Minibinder mutations against a Streptomyces signal peptidase

This site on Streptomyces signal peptidase posed a mixed chemical problem: aromatic and aliphatic side chains, which favor burial, lay among arginines, which need water or polar partners. All structures and binding effects described here were computed, not measured.

Target sequence: MTEQGREPRARFGVAEVTGPSMVPTLLHGDQLLVDYRASLRVGDVAVLRHPLQQDLLIVKRLAERRDGGWWVLGDNPGADGDSRVFGVVPPELLLGRVRSRFRPLAQDQRSVTGVVSWLVSAVRPVGPDRSLSRRLRAR

Starting binder: MEKPEETLIVIEEEKEGDEDVIIIFIYDIFKKEDGTIVIELTILEIYSSGEIAESEFVFEFPPQ

The starting binder laid hydrophobic residues from four strands against the target, while its first-strand glutamates paired with target Arg11 and Arg99. Each mutant was compared with the parent sequence, meaning the best design up to that point.

Mutant 1. The E14W/P62Y variant was predicted to bind about as well as the parent sequence, which was retained. In strand 1, binder Glu14 had formed salt bridges with target Arg11 and Arg99 but sat near the like-charged Asp35. Tryptophan instead packed against both arginines and target Phe12, perhaps offsetting the lost charge pairs. Binder loop position 62 made no lasting contact either way.

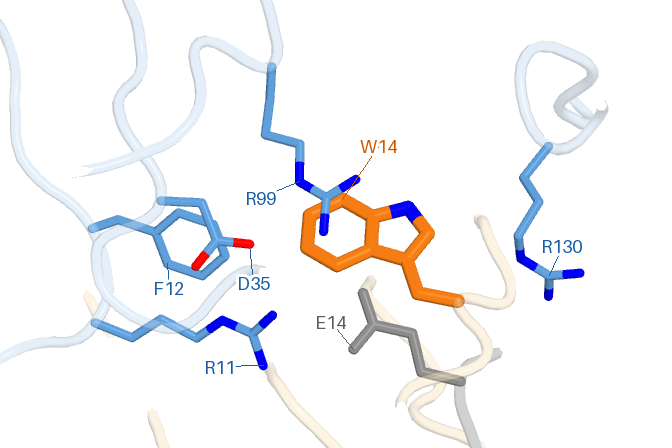
E14W (old side chain gray, new orange) is shown with target Arg11, Phe12, Asp35 and Arg99 (blue). In every panel, a dashed line is a polar contact in that particular model; the discussion ignores those that don't recur across predictions.

Mutant 2. With L8A and E14V applied, predicted binding went down. In strand 1, alanine only grazed target Leu119, against which leucine had rested. Valine gave up the Glu14 salt bridges without the packing that tryptophan had supplied.

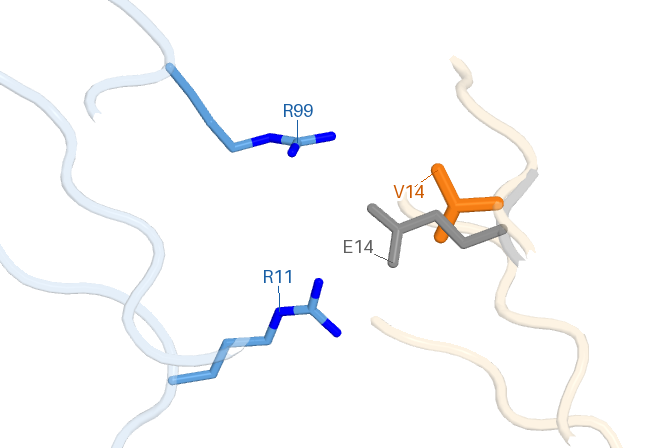
E14V is shown with target Arg11 and Arg99.

Mutant 3. The I37M/E45K mutant was expected to bind less avidly than the parent sequence. In strand 3, binder Met37 added contact with target Trp118, and binder Lys45 paired with target Asp35. However, binder Glu14 and Glu16 lost their bridges to target Arg11, which new bridges elsewhere apparently did not repay.

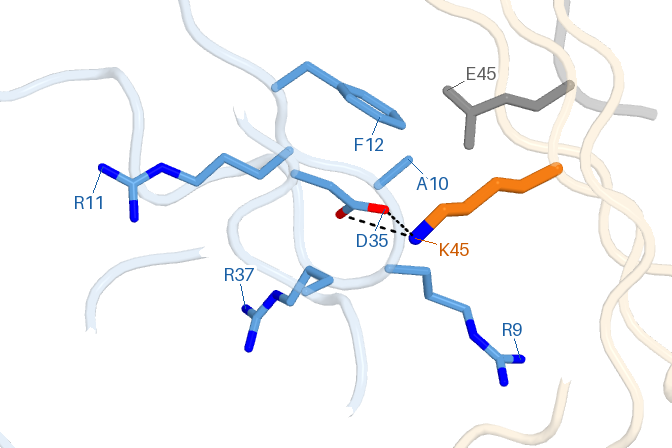
E45K is shown with target Arg11, Phe12 and Asp35.

Mutant 4. The prediction was that E12M, E14K and I23Y together greatly weakened binding. No reliable complex emerged. Removing two acidic partners of target Arg99 and placing lysine nearby was a plausible cause, although the tyrosine also replaced an isoleucine that had contacted target Phe12.

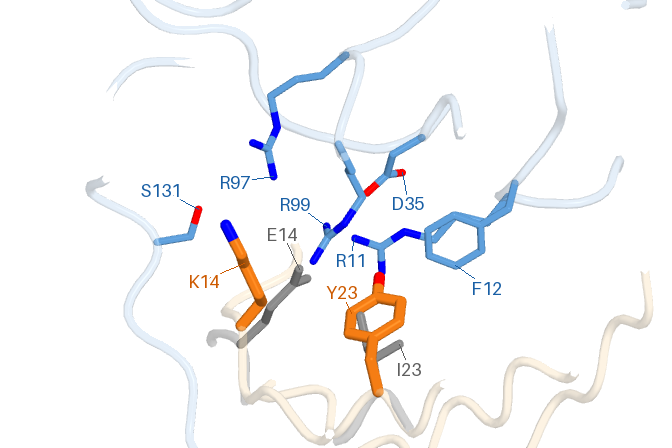
E14K and I23Y are overlaid on the parent's pose, with target Arg11, Phe12 and Arg99.

Mutant 5. Checked E13Q/I39L in silico; it looked like an upgrade. Binder Leu39, in strand 3, kept isoleucine's contact with target Trp118 and also reached Phe102, suggesting that leucine's shape suited this aromatic patch. Binder Gln13 brushed target Ser131 and Leu132, whereas glutamate had made no steady contact. Both mutations were carried forward.

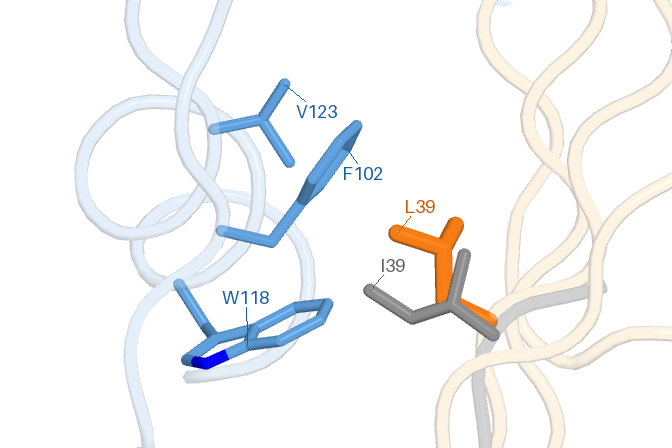
I39L is shown with target Phe102, Trp118 and Val123.

Mutant 6. Evaluated Y27H/E45D; the computed verdict was strongly detrimental, with no dependable placement of the binder. Its strand 2 Tyr27 had covered target Phe102, Leu119 and Val123, a greasy surface probably ill suited to the smaller, more polar histidine. Binder Glu45 had lain against target Arg11 and Phe12.

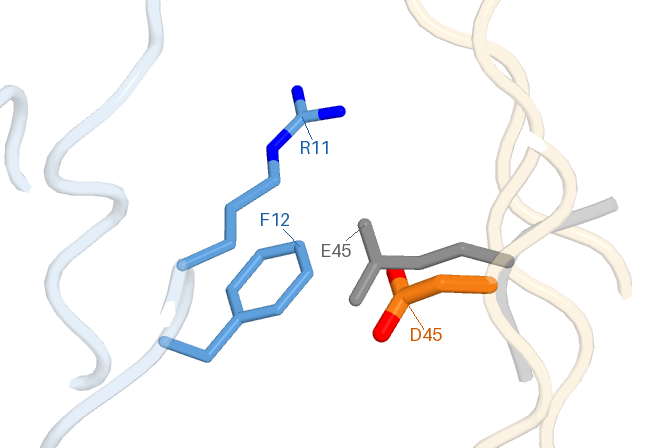
E45D is overlaid on the parent's pose, with target Arg11 and Phe12.

Mutant 7. The K3E/K32E/E45D variant was predicted to be a far better binder than the parent sequence. Binder positions 3 (loop) and 32 (strand 2) made no steady contact before or after, and the shortened Asp45 only skimmed target Arg11 and Phe12. Elsewhere, binder Thr7 gained a backbone hydrogen bond with target Arg139, and binder Leu8 reached target Val123 and Ala138. The mutated residues' contacts did not explain the gain, though added negative charge may have suited the arginine-rich target. All three mutations joined the parent sequence.

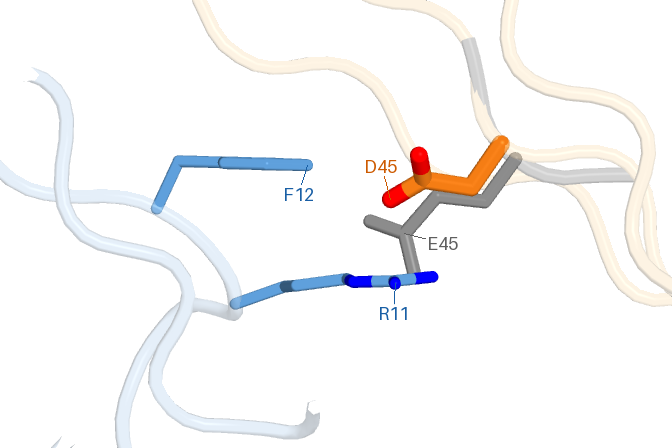
E45D is shown with target Arg11 and Phe12.

Mutant 8. With I11T, E16T and Y47W applied, modelled binding fell sharply. Binder position 11 lost its backbone pairing with target Arg135, and position 16 its salt bridge to target Arg11. In strand 3, tryptophan still lay against target Arg37 but lacked tyrosine's hydrogen bonds to Arg11 and Arg37.

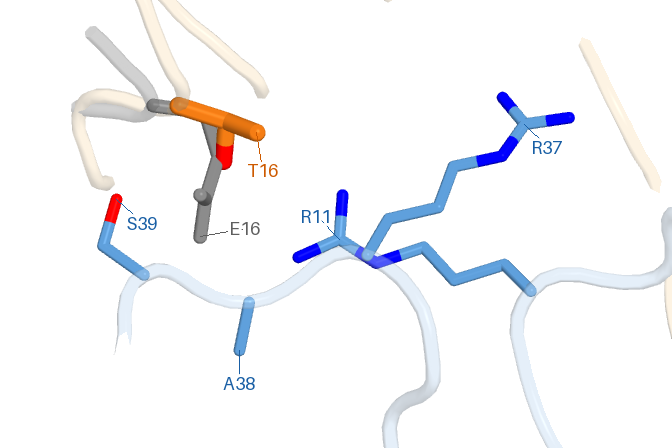
E16T is shown with target Arg11, Arg37 and Ser39.

Mutant 9. The T36Q/F57Y/P63R mutant was expected to bind far less avidly, and its pose was uncertain. Binder Phe57, in strand 4, had nestled against target Phe12, Gly13, Val14 and Leu33, where a hydroxyl might be costly to bury. Binder positions 36 and 63 had bordered target Arg110, which might repel an added arginine.

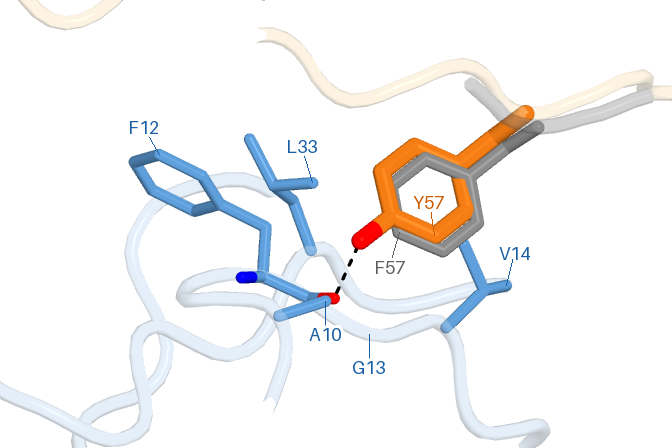
F57Y is shown with target Phe12, Gly13, Val14 and Leu33.

Mutant 10. The prediction was that K15E, E51Q and F57Y greatly weakened binding. Binder Tyr57 hydrogen-bonded to the backbone of target Phe12 but left Gly13 and Leu33, again suggesting a poorer fit than phenylalanine. Binder positions 15 and 51 lost only marginal contacts, while strand 1 lost backbone bonds to target Arg137 and Arg139.

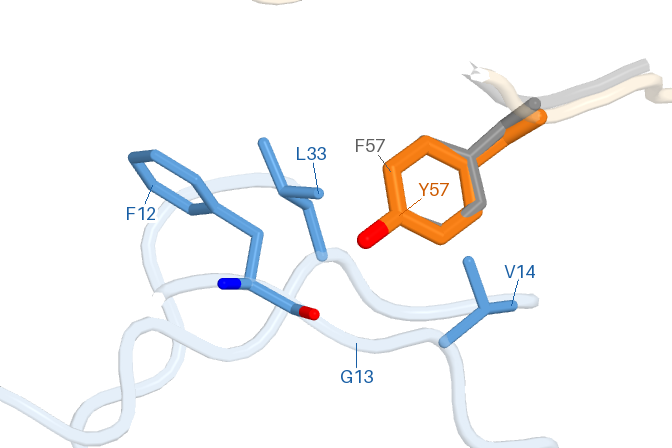
F57Y is shown with target Phe12, Gly13, Val14 and Leu33.

Mutant 11. Checked E14I/P62K in silico; it looked like a large downgrade. Binder Ile14 still touched target Ser131 but could not form a salt bridge with Arg99. Binder Lys62 preserved the backbone hydrogen bond to target Arg110. Both mutations made the binder less negative, probably a liability among these arginines.

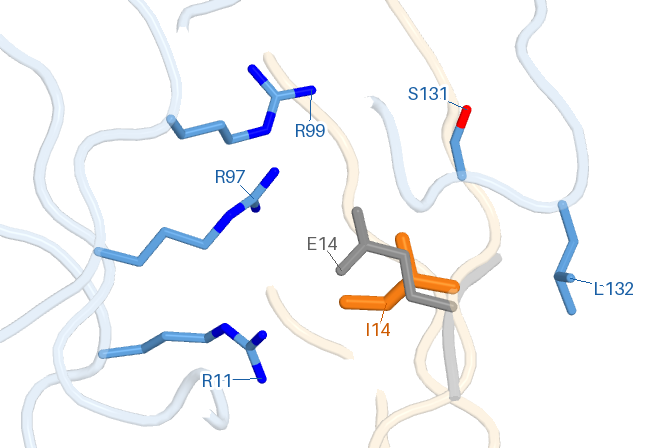
E14I is shown with target Arg11, Arg99 and Ser131.

Mutant 12. Evaluated L39F/Y47F; the computed verdict was strongly detrimental. Binder Phe39 met the same target residues as leucine: Phe102, Trp118 and Leu119. Binder Phe47, lacking the hydroxyl, lost the hydrogen bonds to target Arg11 and Arg37. That loss was the more visible explanation, though crowding at position 39 remained possible.

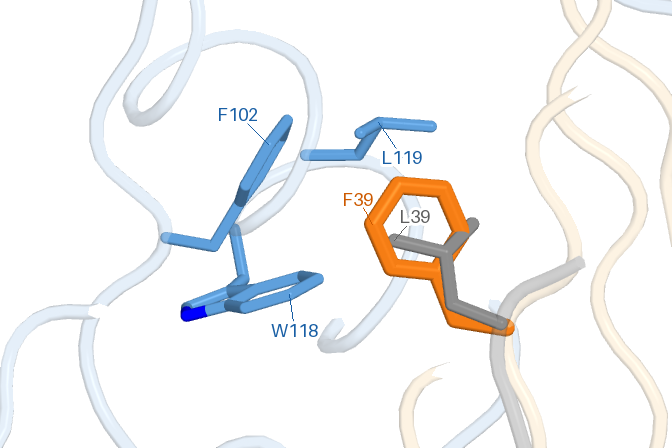
L39F is shown with target Phe102, Trp118 and Leu119.

Mutant 13. The L8A/D45L/F59Y variant was predicted to be a far worse binder, and it gave no trustworthy pose. Alanine removed the bulk that had met target Leu119, Val123 and Ala138, and leucine removed an acid near target Arg11. Tyrosine added a hydroxyl where binder Phe59, in strand 4, had contacted target Val14, Gln31 and Phe102. Any of these could have contributed.

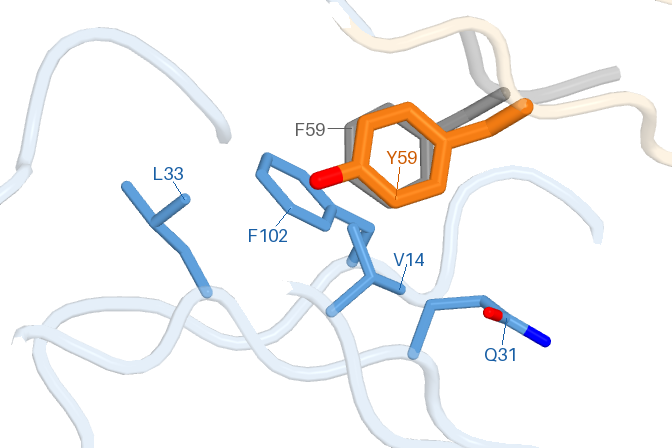
F59Y is shown with target Val14, Gln31, Leu33 and Phe102.

Mutant 14. With I11L and F61L applied, predicted binding dropped steeply. In strand 4, the smaller binder Leu61 kept target Leu105 and Trp118 but lost Pro104. Binder Leu11 no longer paired with the backbone of target Arg135, possibly because leucine favors an extended strand less than β-branched isoleucine does. Branching alone seemed insufficient, since threonine had also lost that bond.

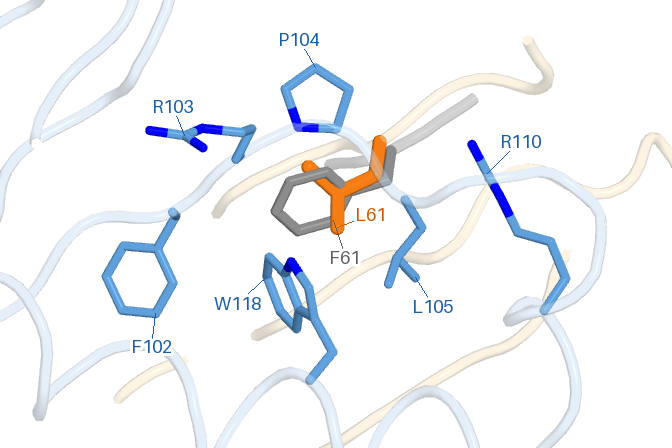
F61L is shown with target Pro104, Leu105 and Trp118.

Mutant 15. The L8I/Q13K mutant was expected to bind much less avidly. Binder Ile8 held target Leu119 but missed Val123 and Ala138, and binder Lys13 lost glutamine's backbone bonds to target Leu132 and Ser133. Pairing with target Arg137 and Arg139 also disappeared, suggesting that strand 1 had loosened at both ends.

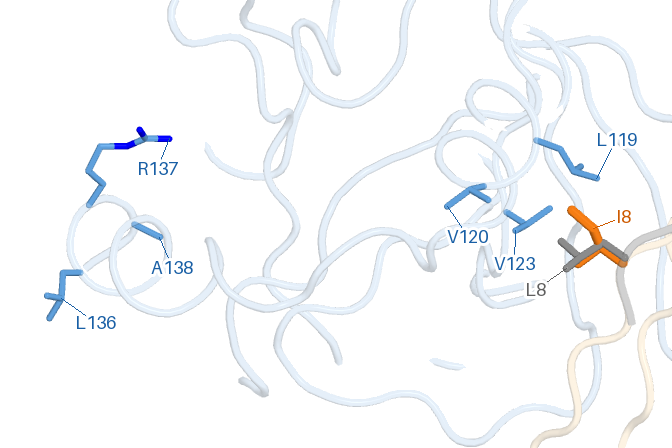
L8I is shown with target Leu119, Val123 and Ala138.

Mutant 16. The prediction was that I11Y, Q13L and E14Q severely weakened binding. The binder shifted, and its positions 11 and 13 lost their backbone bonds to target Arg135, Leu132 and Ser133. Neutral binder Gln14 hydrogen-bonded to target Arg11 instead of bridging to Arg99, apparently too little compensation.

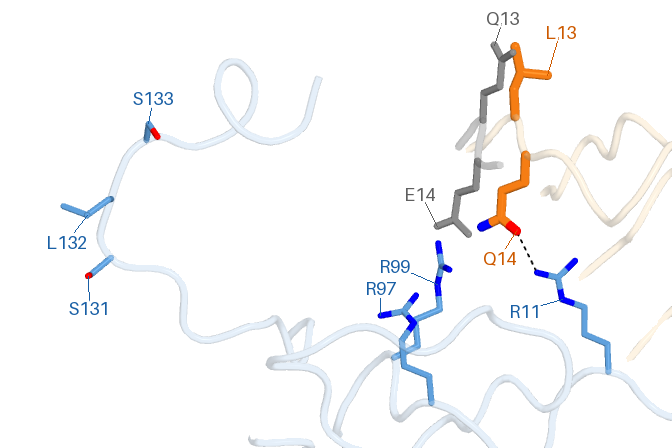
E14Q and Q13L are shown with target Arg11, Arg99, Leu132 and Ser133.

Mutant 17. Checked L39R/F61I in silico; it looked like a major downgrade, without a credible bound arrangement. Arginine would probably bury a charge against target Phe102, Trp118 and Leu119, where leucine had sat. Isoleucine removed the ring that had covered target Pro104, Leu105 and Trp118.

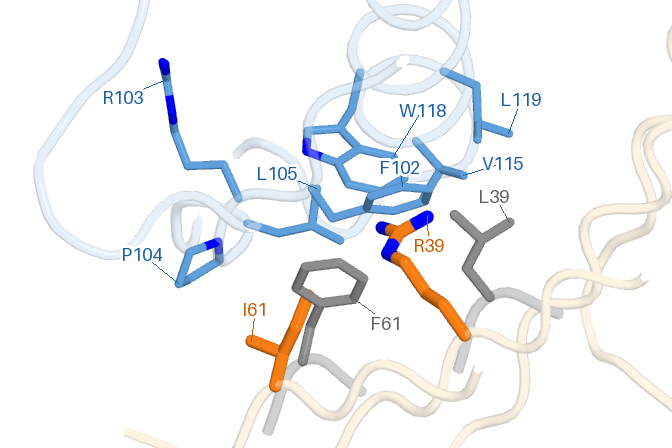
F61I and L39R are shown with target Phe102, Pro104, Leu105 and Trp118.

Mutant 18. Evaluated L8I/V10I/D45E; the computed verdict was strongly detrimental. Binder Ile8 again missed target Val123 and Ala138, and binder position 10 moved from target Leu136 to Val123. Binder Glu45 gained a salt bridge to target Arg37, but the loss of backbone bonds to target Arg135, Arg137 and Arg139 probably outweighed it.

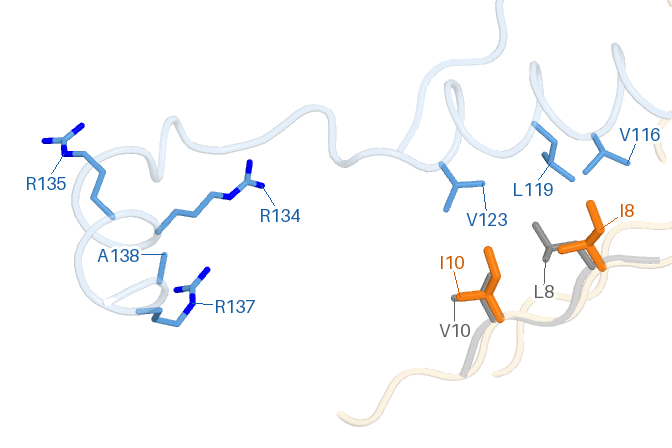
L8I and V10I are shown with target Leu119, Val123, Arg137 and Ala138.

The best design was mutant 7, which carried K3E, E13Q, K32E, I39L and E45D. It had a confidently modelled interface and was predicted to bind far better than the start.

Final binder: MEEPEETLIVIEQEKEGDEDVIIIFIYDIFKEEDGTIVLELTILDIYSSGEIAESEFVFEFPPQ

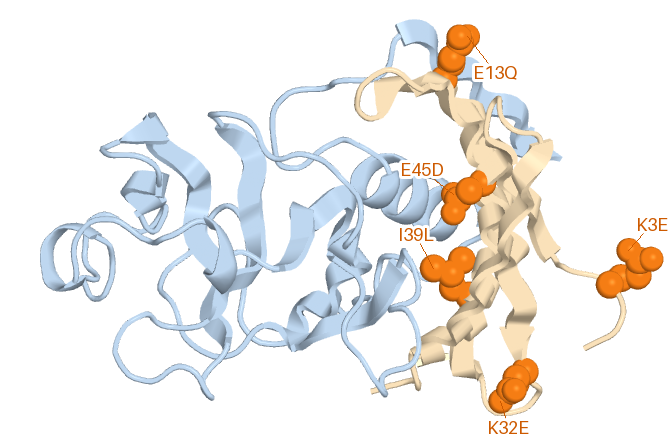
The final complex is shown with the target pale blue, the binder pale orange and the mutated side chains as orange spheres.

The predictions favored a binder whose first strand paired, through the backbones of Thr7, Ile9, Ile11 and Gln13, with the target strand from Leu132 to Arg139. They also favored closely fitted hydrophobic side chains: leucines at binder positions 8 and 39, tyrosine at 27, and phenylalanines at 57, 59 and 61. The target's arginines were best met by binder glutamates at 12, 14 and 16, the Tyr47 hydroxyl, and an acidic surface including Glu3, Glu32 and Asp45.

The changes to avoid were added positive charge, hydroxyls on the strand 4 phenylalanines, smaller or reshaped hydrophobic anchors, and substitutions that disturbed strand pairing. Because every mutant combined mutations, these preferences for individual positions remained inferences.